Side-chain replacements in a minibinder for a TetR family regulator

The target is a TetR family transcriptional regulator from Microbacteriaceae, and its sequence may represent one domain of the protein.

Target sequence: MIEAPRSAASAAPGLRERRRRDTRRELATAALELFERKGLRHTTTEEIAEAAGISTRTFFRYAETKEHALFADDDGFDILVERVRDALDENIDVITAIERAHLKLIDDFDRESADRQSHALRVRRLVIAEPSLLAIALAADAERALVLLEIVTNADAAIGELQARTVLTAMGTAVRLSFDEWVIRVERGERVSVRSLHQQVLERLTAYFGR

The site is largely helical and draws on target residues 92–103, 156–170 and 199–211. It mixes nonpolar side chains, such as Ile95, Val167 and Phe209, with polar and acidic ones, such as Glu99, Gln163 and Glu203.

Starting binder, 68 residues: SDDDRMSLPLAKLVLLLFFKNEGLSNDEIINPADNPKAAEVAAQLKRRFGDQFDDAFPALVEELREQQ

Structure prediction before any mutation:
């Protein structure tokens, strides 16, 4: 989820919203490049802000810490939730809505330029190597799981909480494994889509749980 | 369908998890009419998912039979 693609803005974003999105992207790129070159420990918030072309005060409007700056342009979950709520307003089943939103996130990523996909891979490398970055990623995953659980239970009282958690965990795991496997395959020199890996993971989970 | 439906792989997994969360075995899922609890779960899933259930449940049953 944290390495998930950076979604395009809604169909009618305002100029101010586009500028904030651009700033978030510049901040995340600056953090990534500095962390790769100097290491996380030797990089300061001031250096990241300067590289992104913003003041330190503006930096803290977008990121709590230098580590959070790496994730500043990760708005995929907020867009996913917006899509789910729109689908619920159209009376689409909440589980179906969440799955469709996840597939759109995956398909958007598969359509990204090579440069944007390379950015996601480089972020994932840092996350795996740095305990403080991994901790932020895991905390975000946990919070996102709670948001989705609340949406499901509010939309469909007949789904028991454990049932909802089980289904959502399987869905979320399938997405995370598909992106992690994509990283592994691309680093081996393979050309593969996240969408195809997602389908394979779902098939494996069904086979495993059906034993 | 495209806008209102889960993919078939996910639909099968979701149905399987609902049955397993109720403690039902593969045999009970394959033959739900033979077990009142399995029949009840199947009916609930049909109400919830409609045509998606009609497509996914036979595919799930076929997969479970192949694993036996």
């Amino acid at each position: 989820m944290i390495e998930a693609p950076r979604s395009a803005a809604s169909a009618a974003p305002g100029l101010r919203e586009r500028r904030r999105r651009d700033t978030r992207r510049e901040l995340a790129t600056a953090a990534l490049e500095l962390f790769e070159r100097k290491g996380l420990r030797h990089t300061t918030t001031e250096e990241i802000a300067e590289a992104a072309g913003i003041s330190t005060r503006t930096f803290f409007r977008y990121a709590e810490t230098k580590e959070h700056a790496l994730f500043a342009d990760d708005d995929g979950f907020d867009i996913l939730v917006e899509r789910v709520r729109d689908a619920l307003d159209e009376n689409i089943d909440v589980i179906t809505a969440i799955e469709r939103a996840h597939l759109k996130l995956i398909d958007d990523f598969d359509r990204e330029s090579a440069d944007r996909q390379s950015h996601a891979l480089r972020v994932r490398r840092l996350v795996i190597a740095e305990p403080s970055l991994l901790a932020i990623a895991l905390a975000a995953d946990a919070e996102r799981a709670l948001v989705l659980l609340e949406i499901v239970t509010n939309a469909d009282a007949a789904i028991g909480e454990l049932q909802a958690r089980t289904v959502l965990t399987a869905m979320g795991t399938a997405v995370r494994l598909s992106f992690d496997e994509w990283v592994i395959r691309v680093e081996r020199g393979e050309r593969v889509s996240v969408r195809s890996l997602h389908q394979q993971v779902l098939e494996r989970l069904t086979a495993y749980f059906g034993r | 369908s495209d806008d209102d439906r889960m993919s078939l792989p996910l639909a099968k997994l979701v149905l399987l998890l609902f049955f397993k969360n109720e403690g039902l075995s593969n045999d009970e899922i394959i033959n739900p009419a033979d077990n009142p609890k399995a029949a009840e779960v199947a009916a609930q899933l049909k109400r919830r998912f409609g045509d998606q259930f009609d497509d996914a449940f036979p595919a799930l049953v076929e997969e479970l039979r192949e694993q036996q």

All structures and binding effects described here were model predictions, and experiments might show otherwise. Each variant was made from, and compared with, the best design so far, called the baseline. The starting binder could not be placed reliably on the target.

1. Q67N was predicted to be neutral. Shortening this amide side chain in binder helix 4 left the binding mode unresolved, and the baseline was unchanged.

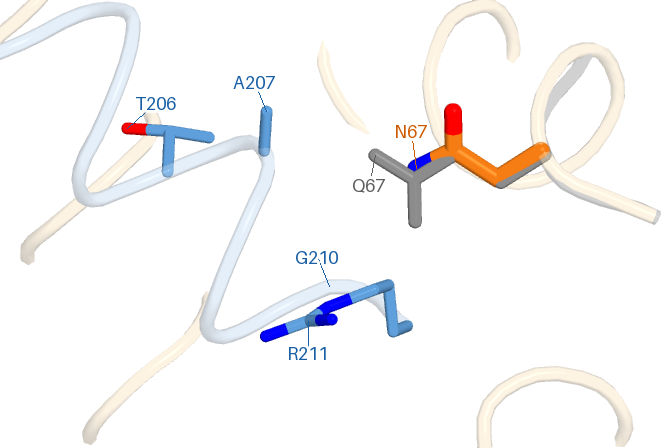
Q67N near target Thr206, Ala207, Gly210 and Arg211, with the old side chain gray, the new one orange and target residues blue. The close-ups each come from a single predicted structure, whose polar contacts are dashed; the discussion ignores those that don't recur across predictions.

2. M6N+F18L+K20I+R48K was predicted to impair binding and was discarded. The replacements fell in the binder's opening loop and helices 1 and 3. Neither design had a dependable placement, so contacts could not explain the difference.

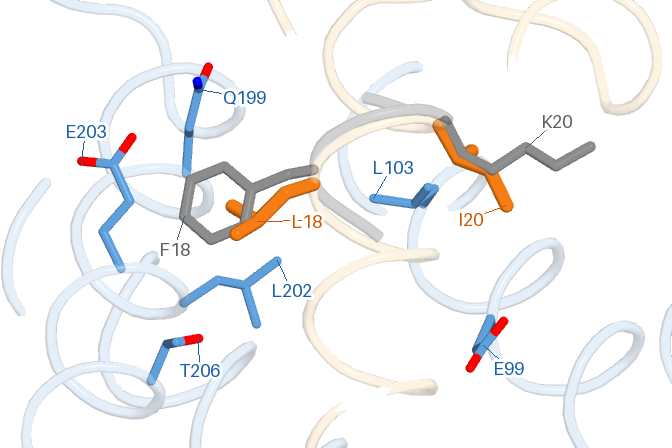
F18L and K20I, with the old binder overlaid on the new pose, near target Glu99, Leu103, Leu202 and Glu203.

3. D3K+L17A was a poorer predicted binder and was dropped. It reversed a loop charge and removed most of a nonpolar side chain from helix 1, but the interface remained too uncertain to interpret.

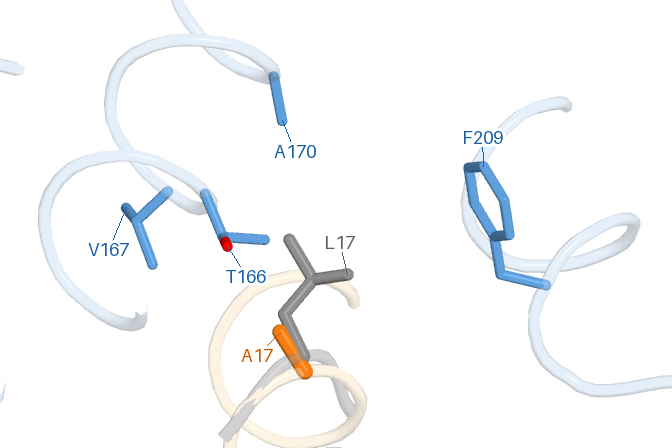
L17A with target Thr166, Val167, Ala170 and Phe209.

4. R5Y+L16F+R48E+E63Q was predicted to bind more weakly. Two new aromatic rings and several charge changes yielded no reliable binding mode, and the starting design remained the baseline.

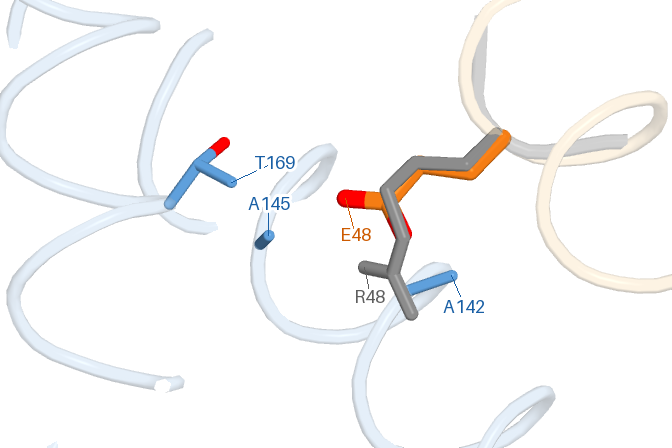
R48E, with the old binder overlaid on the new pose, near target Ala142, Ala145 and Thr169.

5. N21L+N26S was predicted to boost binding and became the baseline. The binder now had a well-defined placement. Its Leu21, in helix 1, rested against target Gln163 and Thr166, while its Ser26, in helix 2, hydrogen-bonded to the backbone of target Gly210. Leucine plausibly suited the carbon-rich parts of those polar neighbors better than asparagine, although the two replacements were not tested separately.

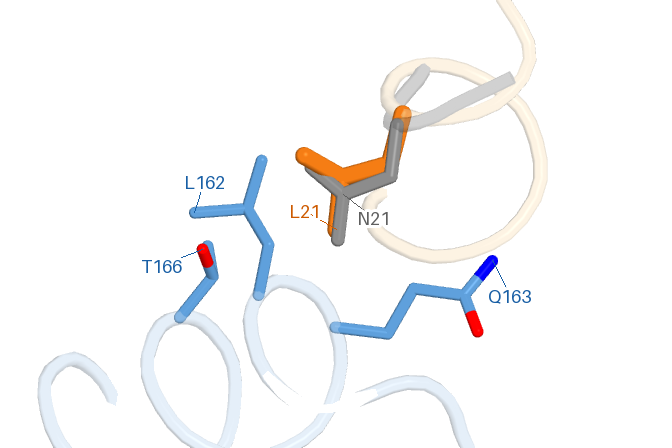
N21L with target Leu162, Gln163 and Thr166.

6. L8F was predicted to be beneficial and was carried forward. Neither side chain at this helix 1 position made lasting contact with the target. Elsewhere, binder Leu21 gained contact with target Leu162, and binder Gln52 lost a hydrogen bond to target Thr96. The ring may have acted indirectly, by adjusting how the helix sat.

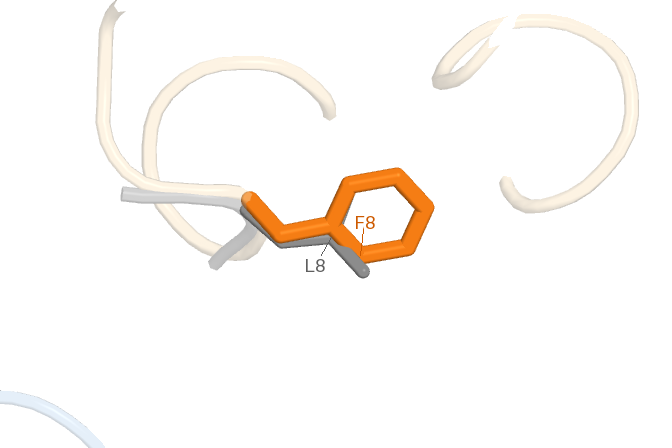
L8F, with no target residue close enough to be drawn.

7. S26N+K37R was predicted to diminish binding and was not kept. Binder Asn26 preserved serine's hydrogen bond to the target Gly210 backbone, and position 37 in helix 3 stayed out of the interface. Binder Leu21 lost its contact with target Leu162, but the contacts at the replaced positions offered no explanation.

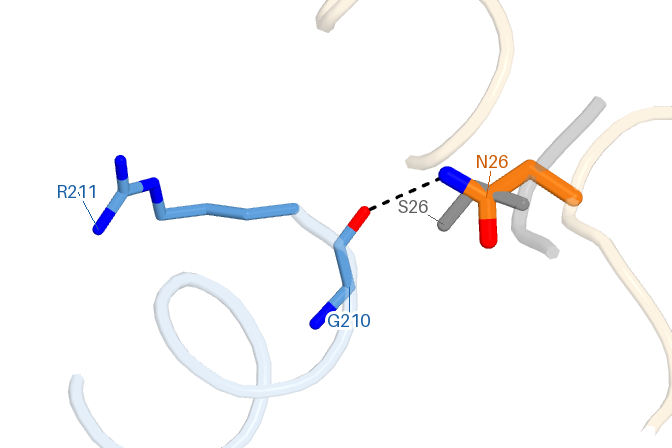
S26N with target Gly210 and Arg211.

8. D4E+E63Q gave a poorer predicted binder, leaving the baseline in place. Glu4 in the binder's loop lay against target Ile92, as aspartate had. Gln63 in helix 4, like glutamate, only grazed target Glu203, Thr206 and Ala207. Binder Gln67 even gained packing and a hydrogen bond to the backbone at target Ala207, so added contacts did not guarantee a better prediction.

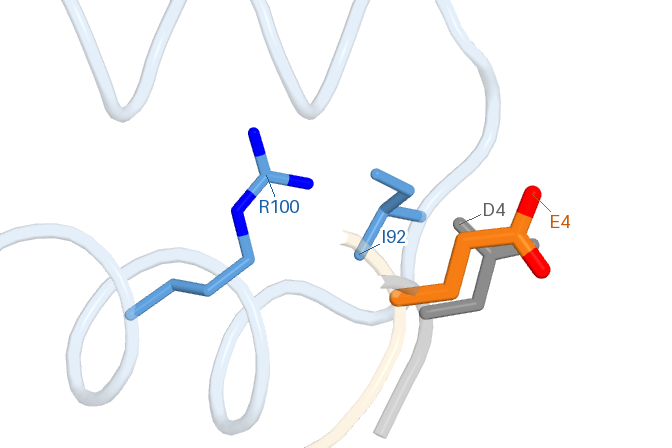
D4E with target Ile92 and Arg100.

9. Q67N, tested on the newer baseline, was predicted to be neutral and was not adopted. Binder Gln67 had brushed target Ala207, Gly210 and Arg211, whereas the shorter asparagine made no persistent contact. Those peripheral contacts apparently contributed little.

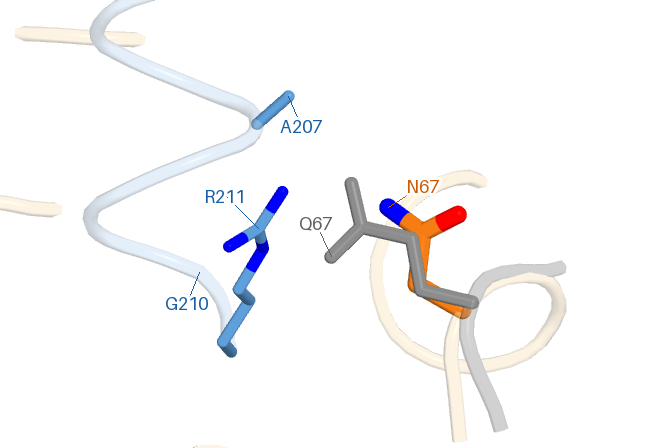
Q67N with target Ala207, Gly210 and Arg211.

10. S26N+E63F was predicted to impair binding severely and was rejected. Binder Asn26 again held the hydrogen bond to target Gly210. Binder Phe63 pressed against target Thr206 and Ala207, which glutamate had only skimmed. A rigid ring may have been too bulky there, though its effect was not isolated.

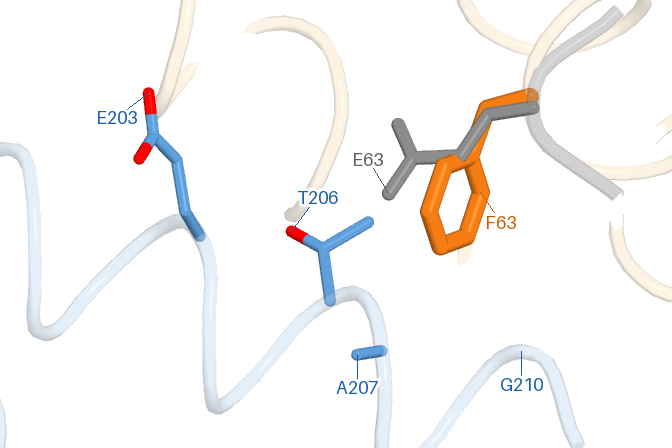
E63F with target Glu203, Thr206, Ala207 and Gly210.

11. L17F+Q52H was predicted to bind far more weakly and was discarded. Binder Leu17 had nestled against target Val167 and Phe209, and binder Gln52, in helix 4, had lightly touched target Thr96. The variant could no longer be placed reliably. Phenylalanine may have overfilled a nonpolar space suited to leucine, but the histidine could also have been responsible.

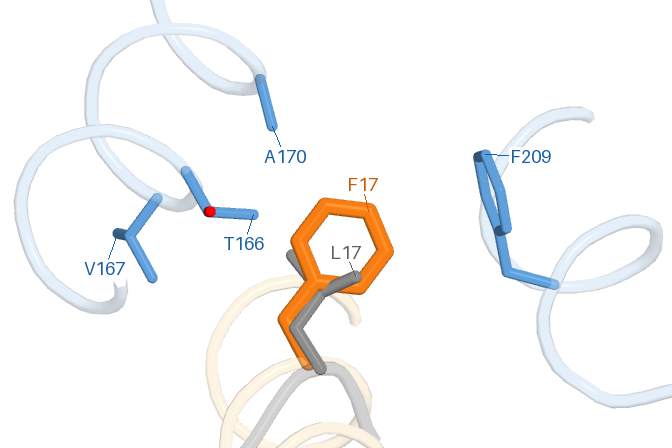
L17F with target Thr166, Val167, Ala170 and Phe209.

12. P58A was predicted to be strongly deleterious and was not retained. Neither residue at this helix 4 position engaged the target, although binder Leu21 lost contact with target Leu162. Proline restricts the backbone, so its removal may have altered the shape of the binder that supported the interface.

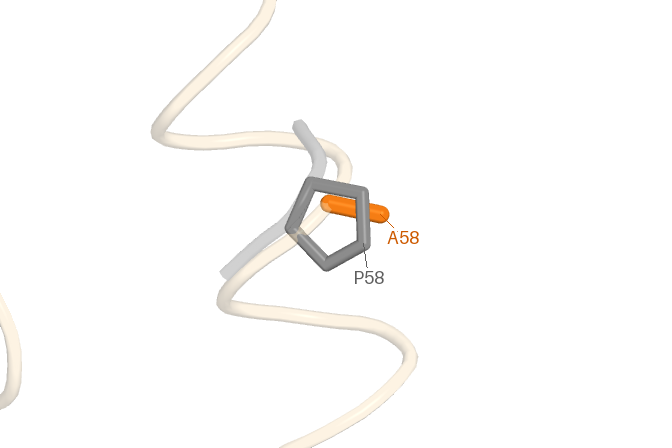
P58A, with no target residue near enough to be shown.

13. L21H+Q52H was a much poorer predicted binder and was dropped. Binder Leu21 had covered target Leu162, Gln163 and Thr166, and the variant had no dependable binding mode. A polar imidazole was plausibly a poor substitute for leucine there. However, Q52H had now appeared in two variants that lost their placement, making it an equally reasonable suspect.

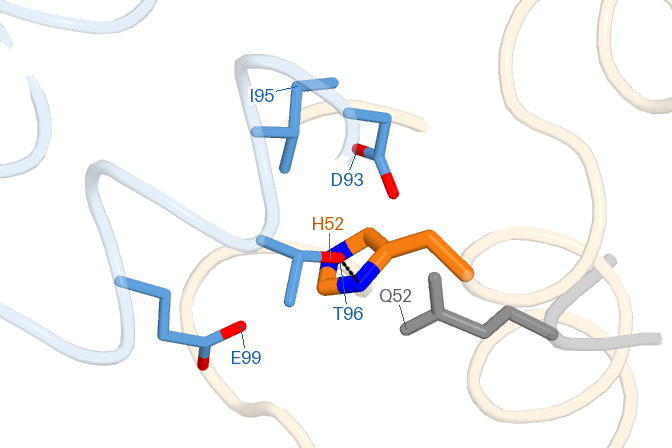
Q52H with target Asp93, Ile95, Thr96 and Glu99.

14. L21F+E22D was predicted to diminish binding sharply, and the baseline stood. Binder Phe21 retained target Leu162 and Gln163 but lost Thr166, while the shorter Asp22 beside it gave up glutamate's hydrogen bond to target Gln163. New contacts, from binder Met6 to target Glu99 and binder Gln52 to target Thr96, did not compensate. The flat ring may have fitted less well than branched leucine, though the lost hydrogen bond complicated that reading.

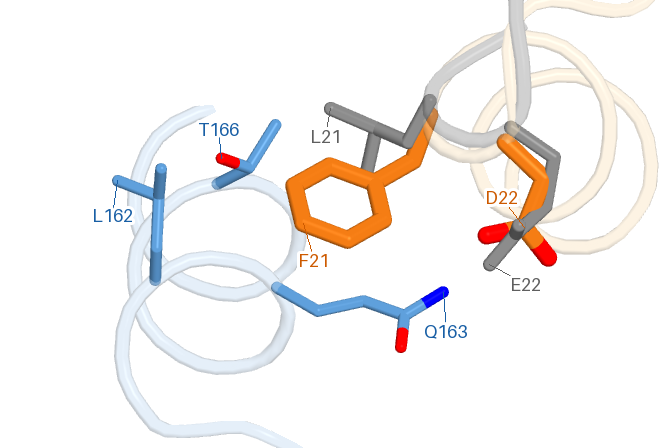
L21F and E22D with target Leu162, Gln163 and Thr166.

15. L13E+L16Y was predicted to weaken binding greatly and was rejected. In binder helix 1, Leu13 had lain against target Leu205 and Thr206, and Leu16 against target Thr206, Phe209 and Gly210. The variant lost its defined placement. Burying a carboxylate against nonpolar groups is costly, and tyrosine needs more room than leucine, so either replacement could have disrupted this patch.

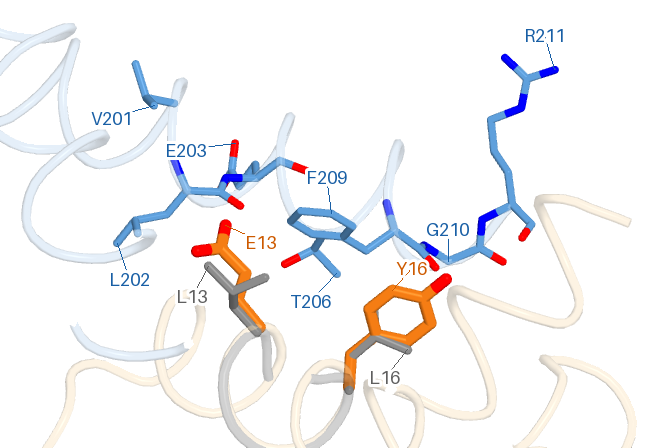
L13E and L16Y, with the variant overlaid on the earlier design's pose, near target Leu202, Glu203, Thr206, Phe209 and Gly210.

16. K37R+E63V was predicted to improve binding and became the baseline. Binder Arg37 remained away from the target, and binder Val63 only grazed target Thr206. Removing an acid near target Glu203 may have eased repulsion, but glutamine had also removed that charge in variant 8, which fared worse. Valine's compactness may therefore have mattered too. Since K37R had also appeared in the unfavorable variant 7, neither replacement could be credited alone.

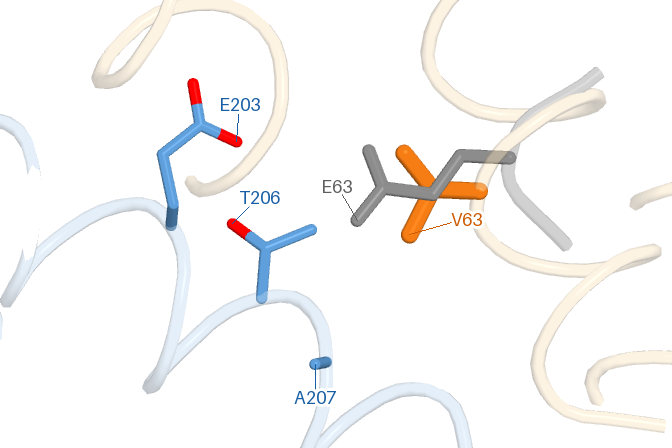
E63V with target Glu203, Thr206 and Ala207.

17. L10A+E22D+S26N+Q67N was predicted to bind more tightly and was adopted. Binder Ala10, in helix 1, kept leucine's contact with target Glu99 but relinquished Met171 and Leu202. Binder Asp22 lost the hydrogen bond to target Gln163. Binder Asn26 maintained its bond to the target Gly210 backbone, and binder Asn67 formed another, in place of glutamine's packing against target Ala207.

Elsewhere, binder Met6, Pro9 and Val14 gained contacts with target Glu99, Glu203 and Ile95, respectively, while binder Phe18 left target Ile95. The smaller residue at position 10 may have let helix 1 settle differently, but no variant isolated it. The other three replacements had all appeared in neutral or unfavorable variants, showing the difficulty of judging a replacement apart from its context.

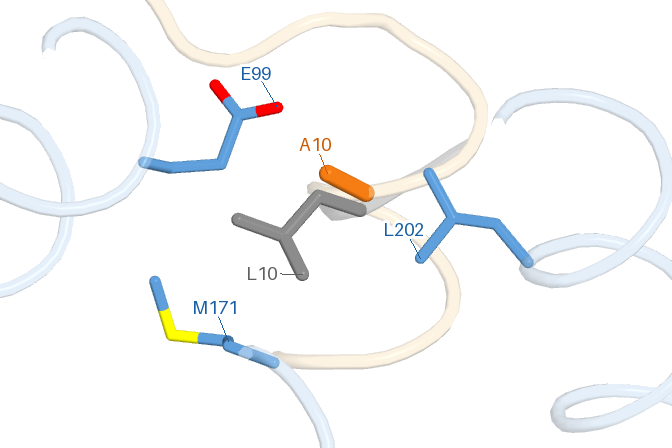
L10A with target Glu99, Met171 and Leu202.

Variant 17 was the best design overall, a far better predicted binder than the start, with a confidently modelled interface. It carried L8F+L10A+N21L+E22D+K37R+E63V+Q67N, position 26 having returned to asparagine.

Final binder: SDDDRMSFPAAKLVLLLFFKLDGLSNDEIINPADNPRAAEVAAQLKRRFGDQFDDAFPALVEVLRENQ

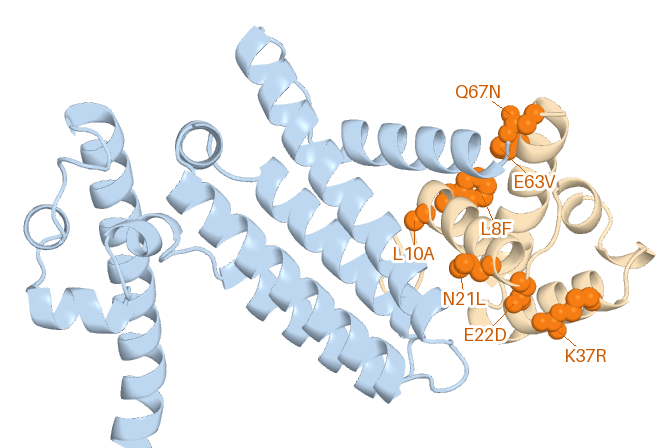
The final complex, with the target pale blue, the binder pale orange and side chains differing from the start as orange spheres.

The predictions favored a nonpolar face on binder helix 1 as the center of the interface. Leucines at binder positions 13, 16 and 17 surrounded target Phe209, and Leu21 met target Gln163 and Thr166. Binder Val14 and Phe49 covered target Ile95, while binder Phe18 reached target Ile159, Gln163 and Val167.

Around this center, the favored design paired binder Lys12 and Arg48 with target Glu203 and Asp156 in salt bridges. Binder Ser7 and Gln52 hydrogen-bonded to target Glu99 and Thr96, and binder Asn26 and Asn67 to the Gly210 backbone. Serine also made that bond at position 26. Away from direct contact, the predictions favored binder Phe8 and Pro58, and in combination with other changes they favored compact residues at positions 10 and 63.

They disfavored variants with aromatic or charged substitutes for binder leucines 13, 16, 17 and 21, histidine at 52 or phenylalanine at 63, although each of these was tested only alongside other replacements.